# Mutations in a nanobody designed against PilT

The target was the twitching motility protein PilT from Clostridia.

Target sequence: MVTDMLKLFIGVKGSGKTKSLIDLVNKAVEASEGSVVCIEKGIKLRYDVNYRCRLINVDEYFVFDAGALYGFIAGILASNHDVTHVFVDSALRICNNDRDAFEKLLLSLDELSDSHKVDIVMTSSLPVEDADDIIKRYI

Starting nanobody (VHH), numbered sequentially along the chain: EVQLVESGGGLVQPGGSLTLSCAASGFTFSRRLMAWYRQAPGKKRELVAFIDGDGFTFYMDSVKGRFTISRDNAKNSVYLQMNSLRAEDTAVYYCAAVNTFTMTLSWGQGTLVTVSS

In silico complex, binder last:
Amino acid sequence: MVTDMLKLFIGVKGSGKTKSLIDLVNKAVEASEGSVVCIEKGIKLRYDVNYRCRLINVDEYFVFDAGALYGFIAGILASNHDVTHVFVDSALRICNNDRDAFEKLLLSLDELSDSHKVDIVMTSSLPVEDADDIIKRYI
Amino acid sequence: EVQLVESGGGLVQPGGSLTLSCAASGFTFSRRLMAWYRQAPGKKRELVAFIDGDGFTFYMDSVKGRFTISRDNAKNSVYLQMNSLRAEDTAVYYCAAVNTFTMTLSWGQGTLVTVSS
């Protein structure tokens, strides 16, 4: 099976998802010859991510649902061809905990990551036992 | 200094059409991601559509099929053609220039669109 460029880390709060994301962000910054973007809600990761990563608070861009999040990522990739990695912390929360919209977003971002050859890595507070077939594709 | 000046707002009946214009200056327009946002009374500002320097467009679902964003790089202008207008389209419409390397937004002052029967 071909390795997908979209990956999702799930688990309950406190399961280490955000720490794993931070580690991957900092490794990507060291390895990438291009730009690394990290998207979060609020200002939580400021002191943990490498300064060369572009850390973005979605509230400043009026990203309040899955459709806006997709458009935001698509706009970054369309206008900045130097981006190699996009990280999204707390993606389901950014999508207002709308599970159906979040799953449609995963499918759309899978296509976007493939077409632009960009790695997309996301975290969400979702118990592993709650993952359905769509979620399981990307974990 | 980035300057964005919107025009074309006004009062229109449901089902009607309007074209919004945004004249830009103070930056290299042809490569800049340009967007329209709107803010209805009592609501948060929201994205409507964007267009990049190469002509790639994106539309929010609420306007897809009814609105068309376009640009004219020779005139440093971006447009929003709004068709089949509905009462929920009533808002102040803002032109924005997005620098995706610094992730900063520059805004115009807005133009009011009122859709009223």

Every structure and effect described here was computed, and none was measured.

## Round 1: T102D

The mutation T102D, in CDR3, was predicted to weaken binding relative to the starting design, which remained the parent, the best design so far. Thr102 had only grazed target Arg54, and with aspartate there the nanobody could not be placed confidently on the target. An acid near an arginine might seem attractive, but proximity does not guarantee a salt bridge. The faint original contact did not explain the loss.

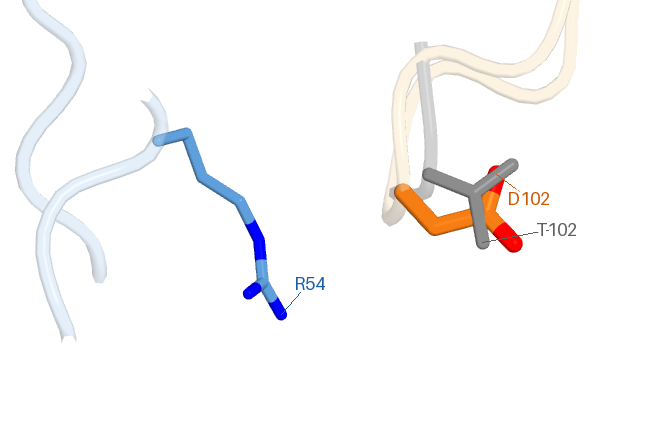
T102D beside target Arg54, with the old side chain in gray, the new one in orange and the target in blue. Each close-up shows one of several predicted models, with close polar atoms joined by dashes; the discussion ignores those that don't recur across predictions.

## Round 2: M103V

At the next CDR3 position, M103V was predicted to destabilize the complex severely. Met103 had packed against target Arg54, Ile56, Tyr61, Phe72 and Ile76, and its backbone had formed a hydrogen bond to Tyr61. The variant gave no reliable pose. Valine, short and branched close to the backbone, probably could not reach across this largely hydrophobic patch as the flexible methionine had.

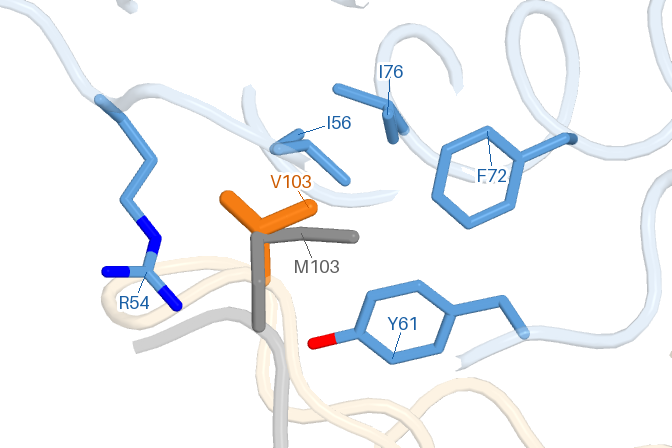
M103V among target Arg54, Ile56, Tyr61, Phe72 and Ile76.

## Round 3: D52T

In CDR2, D52T was predicted to strengthen binding, and the variant became the parent. Like the aspartate before it, Thr52 only brushed target Ala78 and Ser79. Elsewhere, binder Phe56 gained packing against target Ala74 and the backbone of binder Phe101 gained a hydrogen bond to target Arg54, while the backbone of binder Thr100 lost its bond to target Asn80. A small neutral residue may have been easier than a charged one to shield from water beside the target helix.

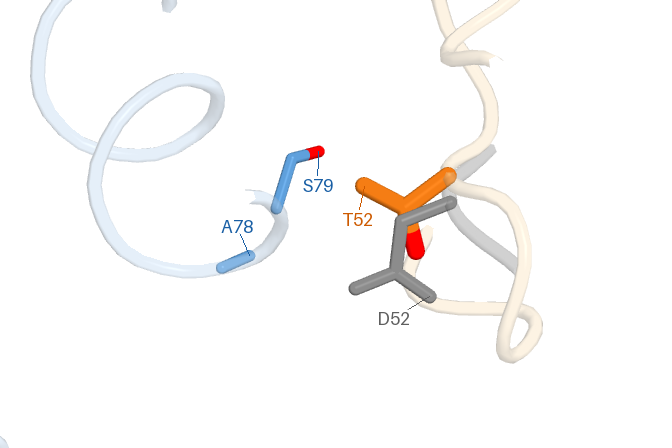
D52T next to target Ala78 and Ser79.

## Round 4: L33R

A large loss of binding strength was predicted for L33R, in CDR1. Leu33 had rested on target Gly75, where the absence of a side chain leaves the helix surface open to close packing. No confident model of the complex emerged with arginine, whose length and charge were probably hard to accommodate in so tight a space.

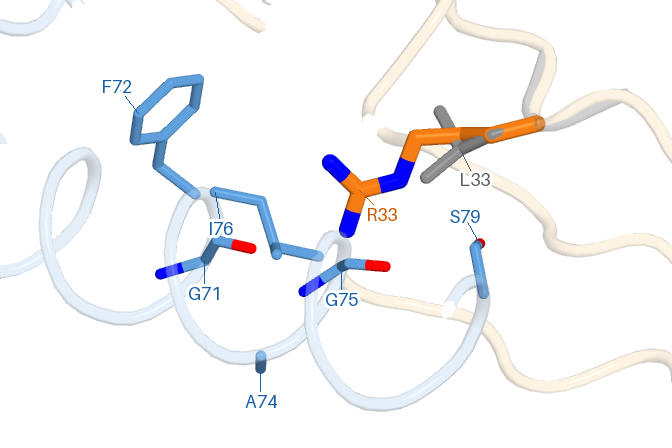
The L33R variant laid onto the parent's pose, near target Gly71, Gly75 and Ser79.

## Round 5: T52Y

Placing tyrosine in CDR2 with T52Y was predicted to destabilize the complex greatly. Thr52 had made only glancing contact with target Ala78 and Ser79, and the variant had no dependable pose. Light contact need not mean spare room: the position likely suited a small neutral residue and could not hold an aromatic ring.

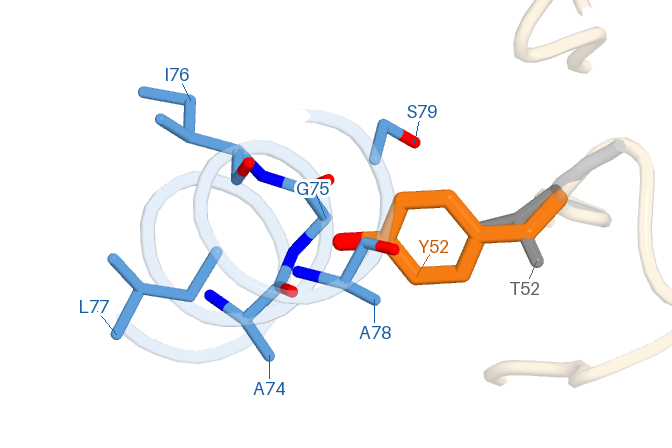
The T52Y variant laid onto the parent's pose, alongside target residues Ala74 to Ser79.

## Round 6: D54A

The CDR2 mutation D54A was predicted to weaken binding. Binder Asp54 had lightly touched target Ala78 and His81, whereas alanine made no persistent contact. Binder Phe56 also lost its packing against target Ala74, although the backbone of binder Thr100 regained its hydrogen bond to target Asn80. The aspartate may have helped to shape the loop, since its direct contacts seemed too slight to account for the result.

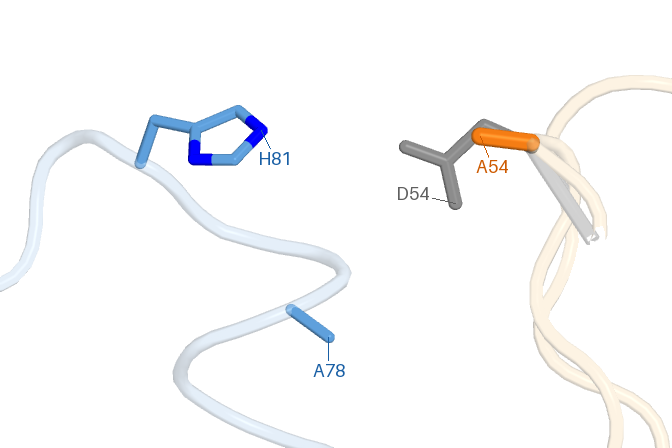
D54A with target Ala78 and His81.

## Round 7: T100S

T100S, a conservative change in CDR3, was predicted to weaken binding sharply. Thr100 had packed against target Ile76 and Ser79, and the serine variant could not be positioned with confidence. Serine keeps the hydroxyl but lacks the methyl group, which suggested that threonine's nonpolar bulk, or the restraint its branching puts on the loop, was important.

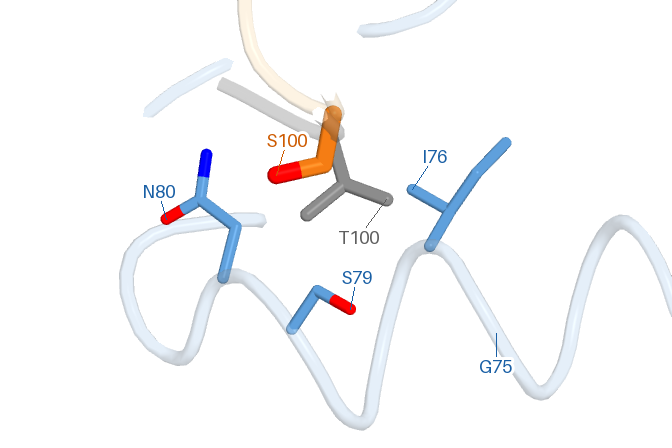
T100S near target Gly75, Ile76, Ser79 and Asn80.

## Round 8: F58Q

With F58Q in CDR2, the complex was predicted to be far less stable. The ring of Phe58 had lain against target Tyr70 and Gly71, and no trustworthy pose was found without it. Glutamine, flexible and polar, was probably a poor substitute for a flat hydrophobic face on this stretch of helix.

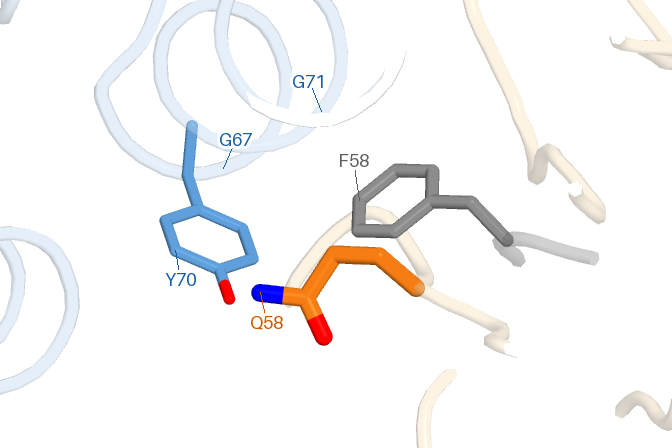
F58Q beside target Gly67, Tyr70 and Gly71.

## Round 9: D54F

Phenylalanine in CDR2, introduced by D54F, was predicted to destabilize the complex strongly. Binder Asp54 had just reached target Ala78 and His81, while the variant's placement was too uncertain to assign contacts. Both alanine and phenylalanine had now fared worse than aspartate, consistent with a loop position that preferred a small polar residue and tolerated hydrophobic bulk especially poorly.

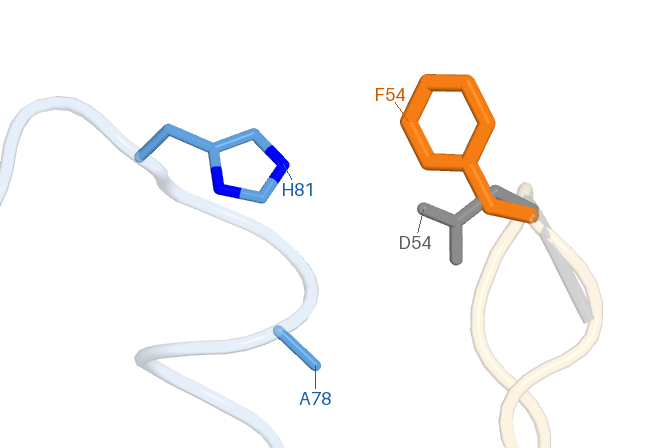
The D54F variant laid onto the parent's pose, near target Ala78 and His81.

## Round 10: F101D

Weaker binding was predicted for F101D, in CDR3. Phe101 had packed against target Arg54 and Asn80, with a backbone hydrogen bond to Arg54. Aspartate merely skimmed those residues, and neighboring binder Thr100 lost its packing against target Ile76. The short acid apparently gave up useful surface without gaining a salt bridge to the arginine.

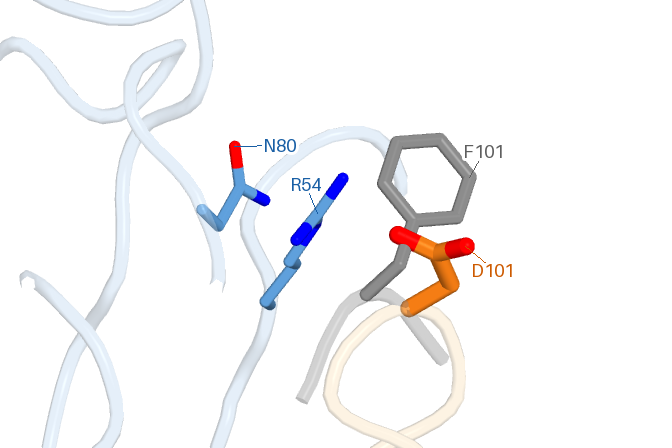
F101D with target Arg54 and Asn80.

## Round 11: F101Y

At the same position, F101Y was predicted to strengthen binding greatly, and it joined D52T in the parent. Tyr101 packed against target Asn80 and Asp82, giving up the packing and backbone bond that phenylalanine had made with target Arg54. Binder Thr100 gained a hydrogen bond to target Ser79 and a backbone bond to Asn80. Against this, binder Tyr37 lost a hydrogen bond to the backbone of target Tyr61, and binder Phe56 lost its packing on target Ala74.

Tyrosine keeps the ring and adds a polar tip, which probably suited the polar target loop and may have helped to seat the adjacent threonine.

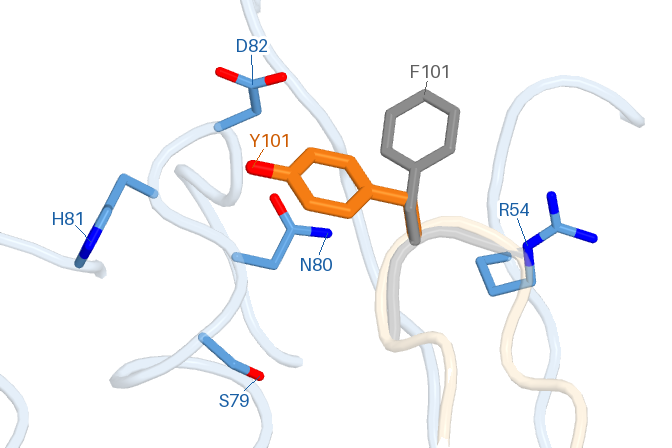
F101Y near target Arg54, Asn80 and Asp82.

## Round 12: T100E

The CDR3 mutation T100E was predicted to destabilize the complex severely. In the new parent, Thr100 had packed against target Ile76 and Ser79, hydrogen bonded to Ser79 and bonded through its backbone to target Asn80. Glutamate yielded no reliable pose. With both the smaller serine and the longer, charged glutamate disfavored, the site appeared to need threonine's compact combination of methyl and hydroxyl groups.

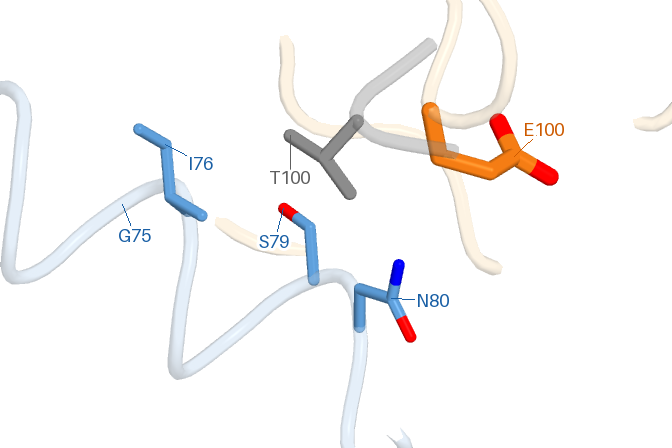
T100E beside target Gly75, Ile76, Ser79 and Asn80.

## Round 13: M103V

Repeated in the parent carrying D52T and F101Y, M103V was again predicted to weaken binding drastically. Met103 had retained its packing against target Arg54, Ile56, Tyr61, Phe72 and Ile76 and its backbone bond to Tyr61, and valine once more left the pose uncertain. The gains elsewhere had evidently not made methionine's reach dispensable.

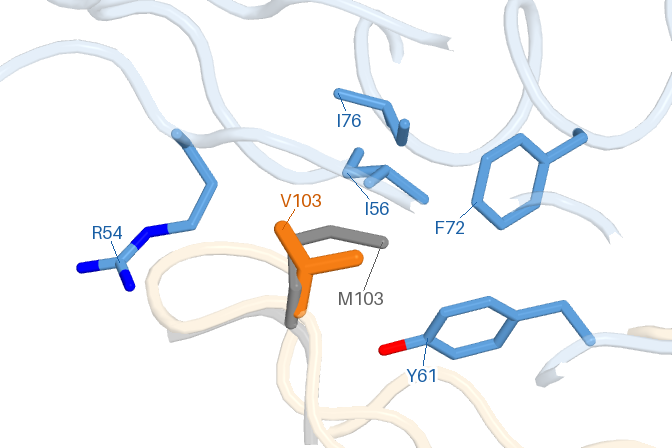
M103V with target Arg54, Ile56, Tyr61, Phe72 and Ile76.

## Round 14: V98L

Lengthening a CDR3 side chain with V98L was predicted to stabilize the complex, and the mutation was carried forward. Val98 had made no lasting contact with the target, whereas Leu98 packed against target Tyr61. The backbone of binder Tyr101 also gained a hydrogen bond to target Arg54. Leucine's extra carbon probably closed a gap, extending the hydrophobic cluster that binder Met103 and Leu105 formed at Tyr61.

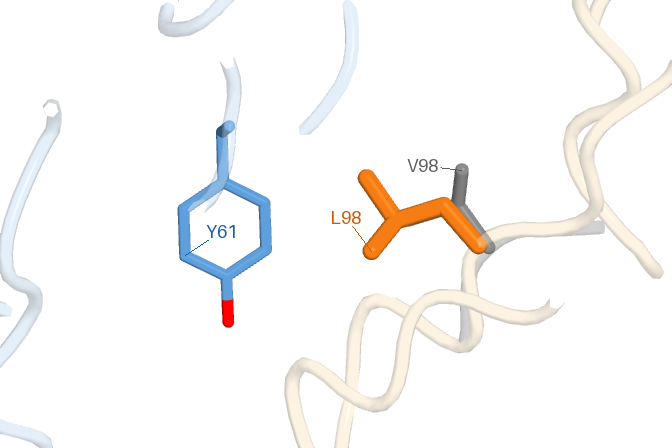
V98L next to target Tyr61.

## Round 15: F50S

Binding was predicted to be much weaker after F50S, in CDR2. Phe50 had covered target Gly71 and Gly75, but serine kept no steady contact. Binder framework residue Met60 also lost its packing against target Gly67 and Ala68. New contacts, from binder Phe58 to Gly67 and by a hydrogen bond from binder Tyr37 to the backbone of target Tyr61, did not compensate. Glycines a helical turn apart leave a shallow hollow, which likely needed a broad side chain to fill it.

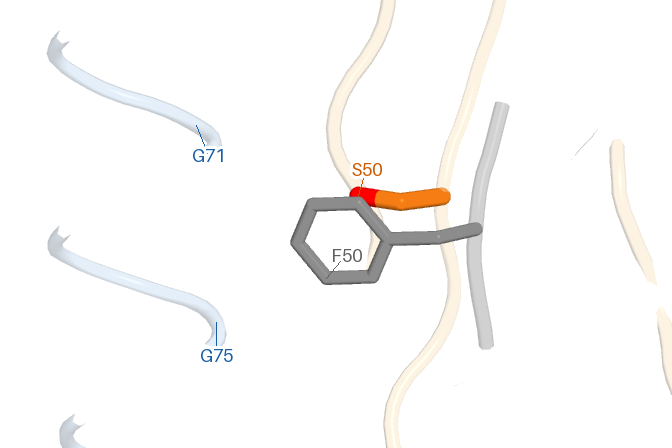
F50S beside target Gly71 and Gly75.

## Round 16: Y101R

Y101R, in CDR3, was predicted to leave binding essentially unchanged, so the parent kept tyrosine. Tyr101 had packed against target Asn80 and Asp82 and made a backbone hydrogen bond to target Arg54. Arginine lacked that bond, but it packed against and hydrogen bonded to Asn80 and formed a salt bridge with Asp82. The exchange appeared even, suggesting that a long side chain with a hydrogen bond donor at its tip mattered more than a ring.

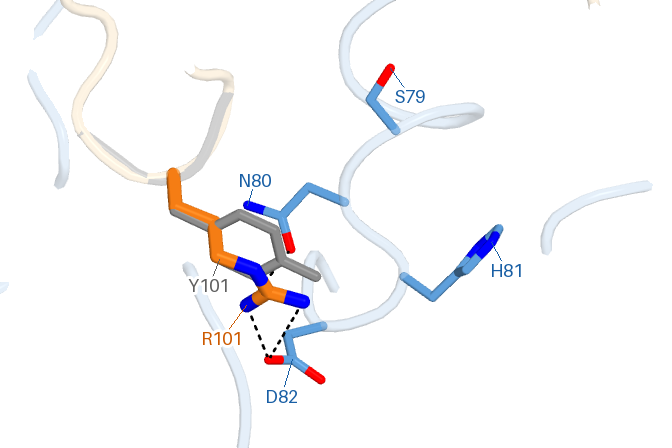
Y101R near target Ser79, Asn80, His81 and Asp82.

## Round 17: F58T

The CDR2 mutation F58T was predicted to destabilize the complex greatly. Where Phe58 had packed against target Tyr70 and Gly71, threonine only grazed target Gly67. Other contacts shifted too: binder Phe50 exchanged target Gly75 for Phe72, binder Phe56 exchanged target Ala78 for Tyr70, and binder Lys44 lost target Phe64. Together with F58Q, this suggested that the ring helped to hold the nanobody in register along the helix.

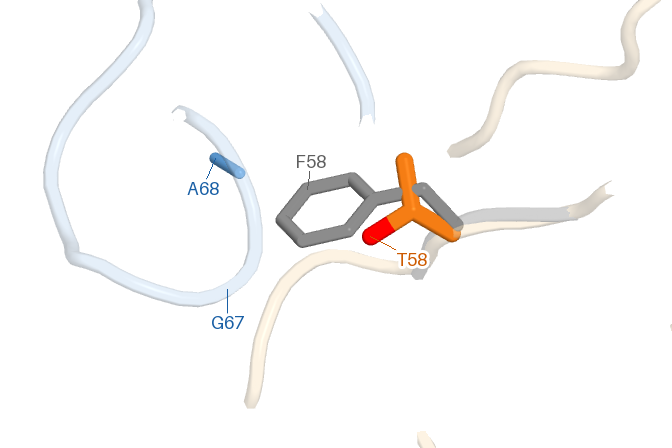
F58T with the parent laid onto the variant's pose, near target Gly67 and Ala68.

## The final design and what PilT asks of a binder

The best design carried D52T, V98L and F101Y. It had a confidently modeled interface and was predicted to bind much more strongly than the starting nanobody.

Final sequence: EVQLVESGGGLVQPGGSLTLSCAASGFTFSRRLMAWYRQAPGKKRELVAFITGDGFTFYMDSVKGRFTISRDNAKNSVYLQMNSLRAEDTAVYYCAALNTYTMTLSWGQGTLVTVSS

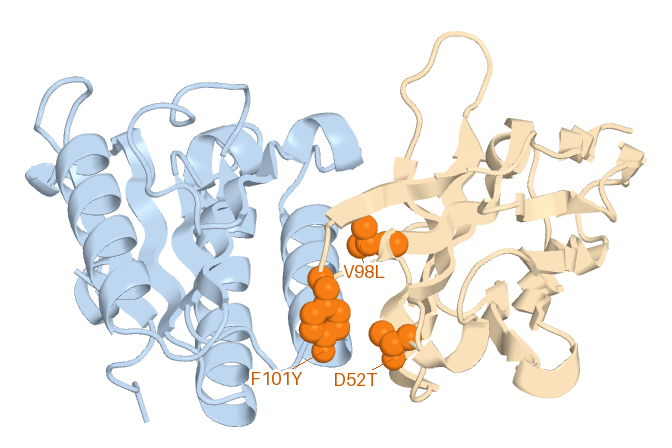
The whole final complex, with the target in pale blue, the binder in pale orange and the side chains changed by D52T, V98L and F101Y as orange spheres.

The predictions favored hydrophobic cover for the target helix bearing Gly71 and Gly75, supplied by binder Leu33 and the rings of Phe50 and Phe58. Every polar or charged replacement tried at these positions was heavily penalized. Nearby, binder position 52 did best with a small neutral threonine and position 54 with aspartate, and aromatic bulk was disfavored at both.

In CDR3, the predictions favored long nonpolar side chains near target Tyr61, with Met103 and Leu98 each preferred to valine. Binder position 100 called for threonine against target Ile76 and Ser79, tolerating neither serine nor glutamate. At position 101, tyrosine or arginine suited target Asn80 and Asp82, while phenylalanine did less well and aspartate worse still.

Binder Phe56, Met60 and Leu105 completed the modeled interface, along with framework residues Tyr37, Arg45 and Trp107 on target Phe62 and Lys44 on target Phe64. These positions were never mutated, so their preferences remained untested.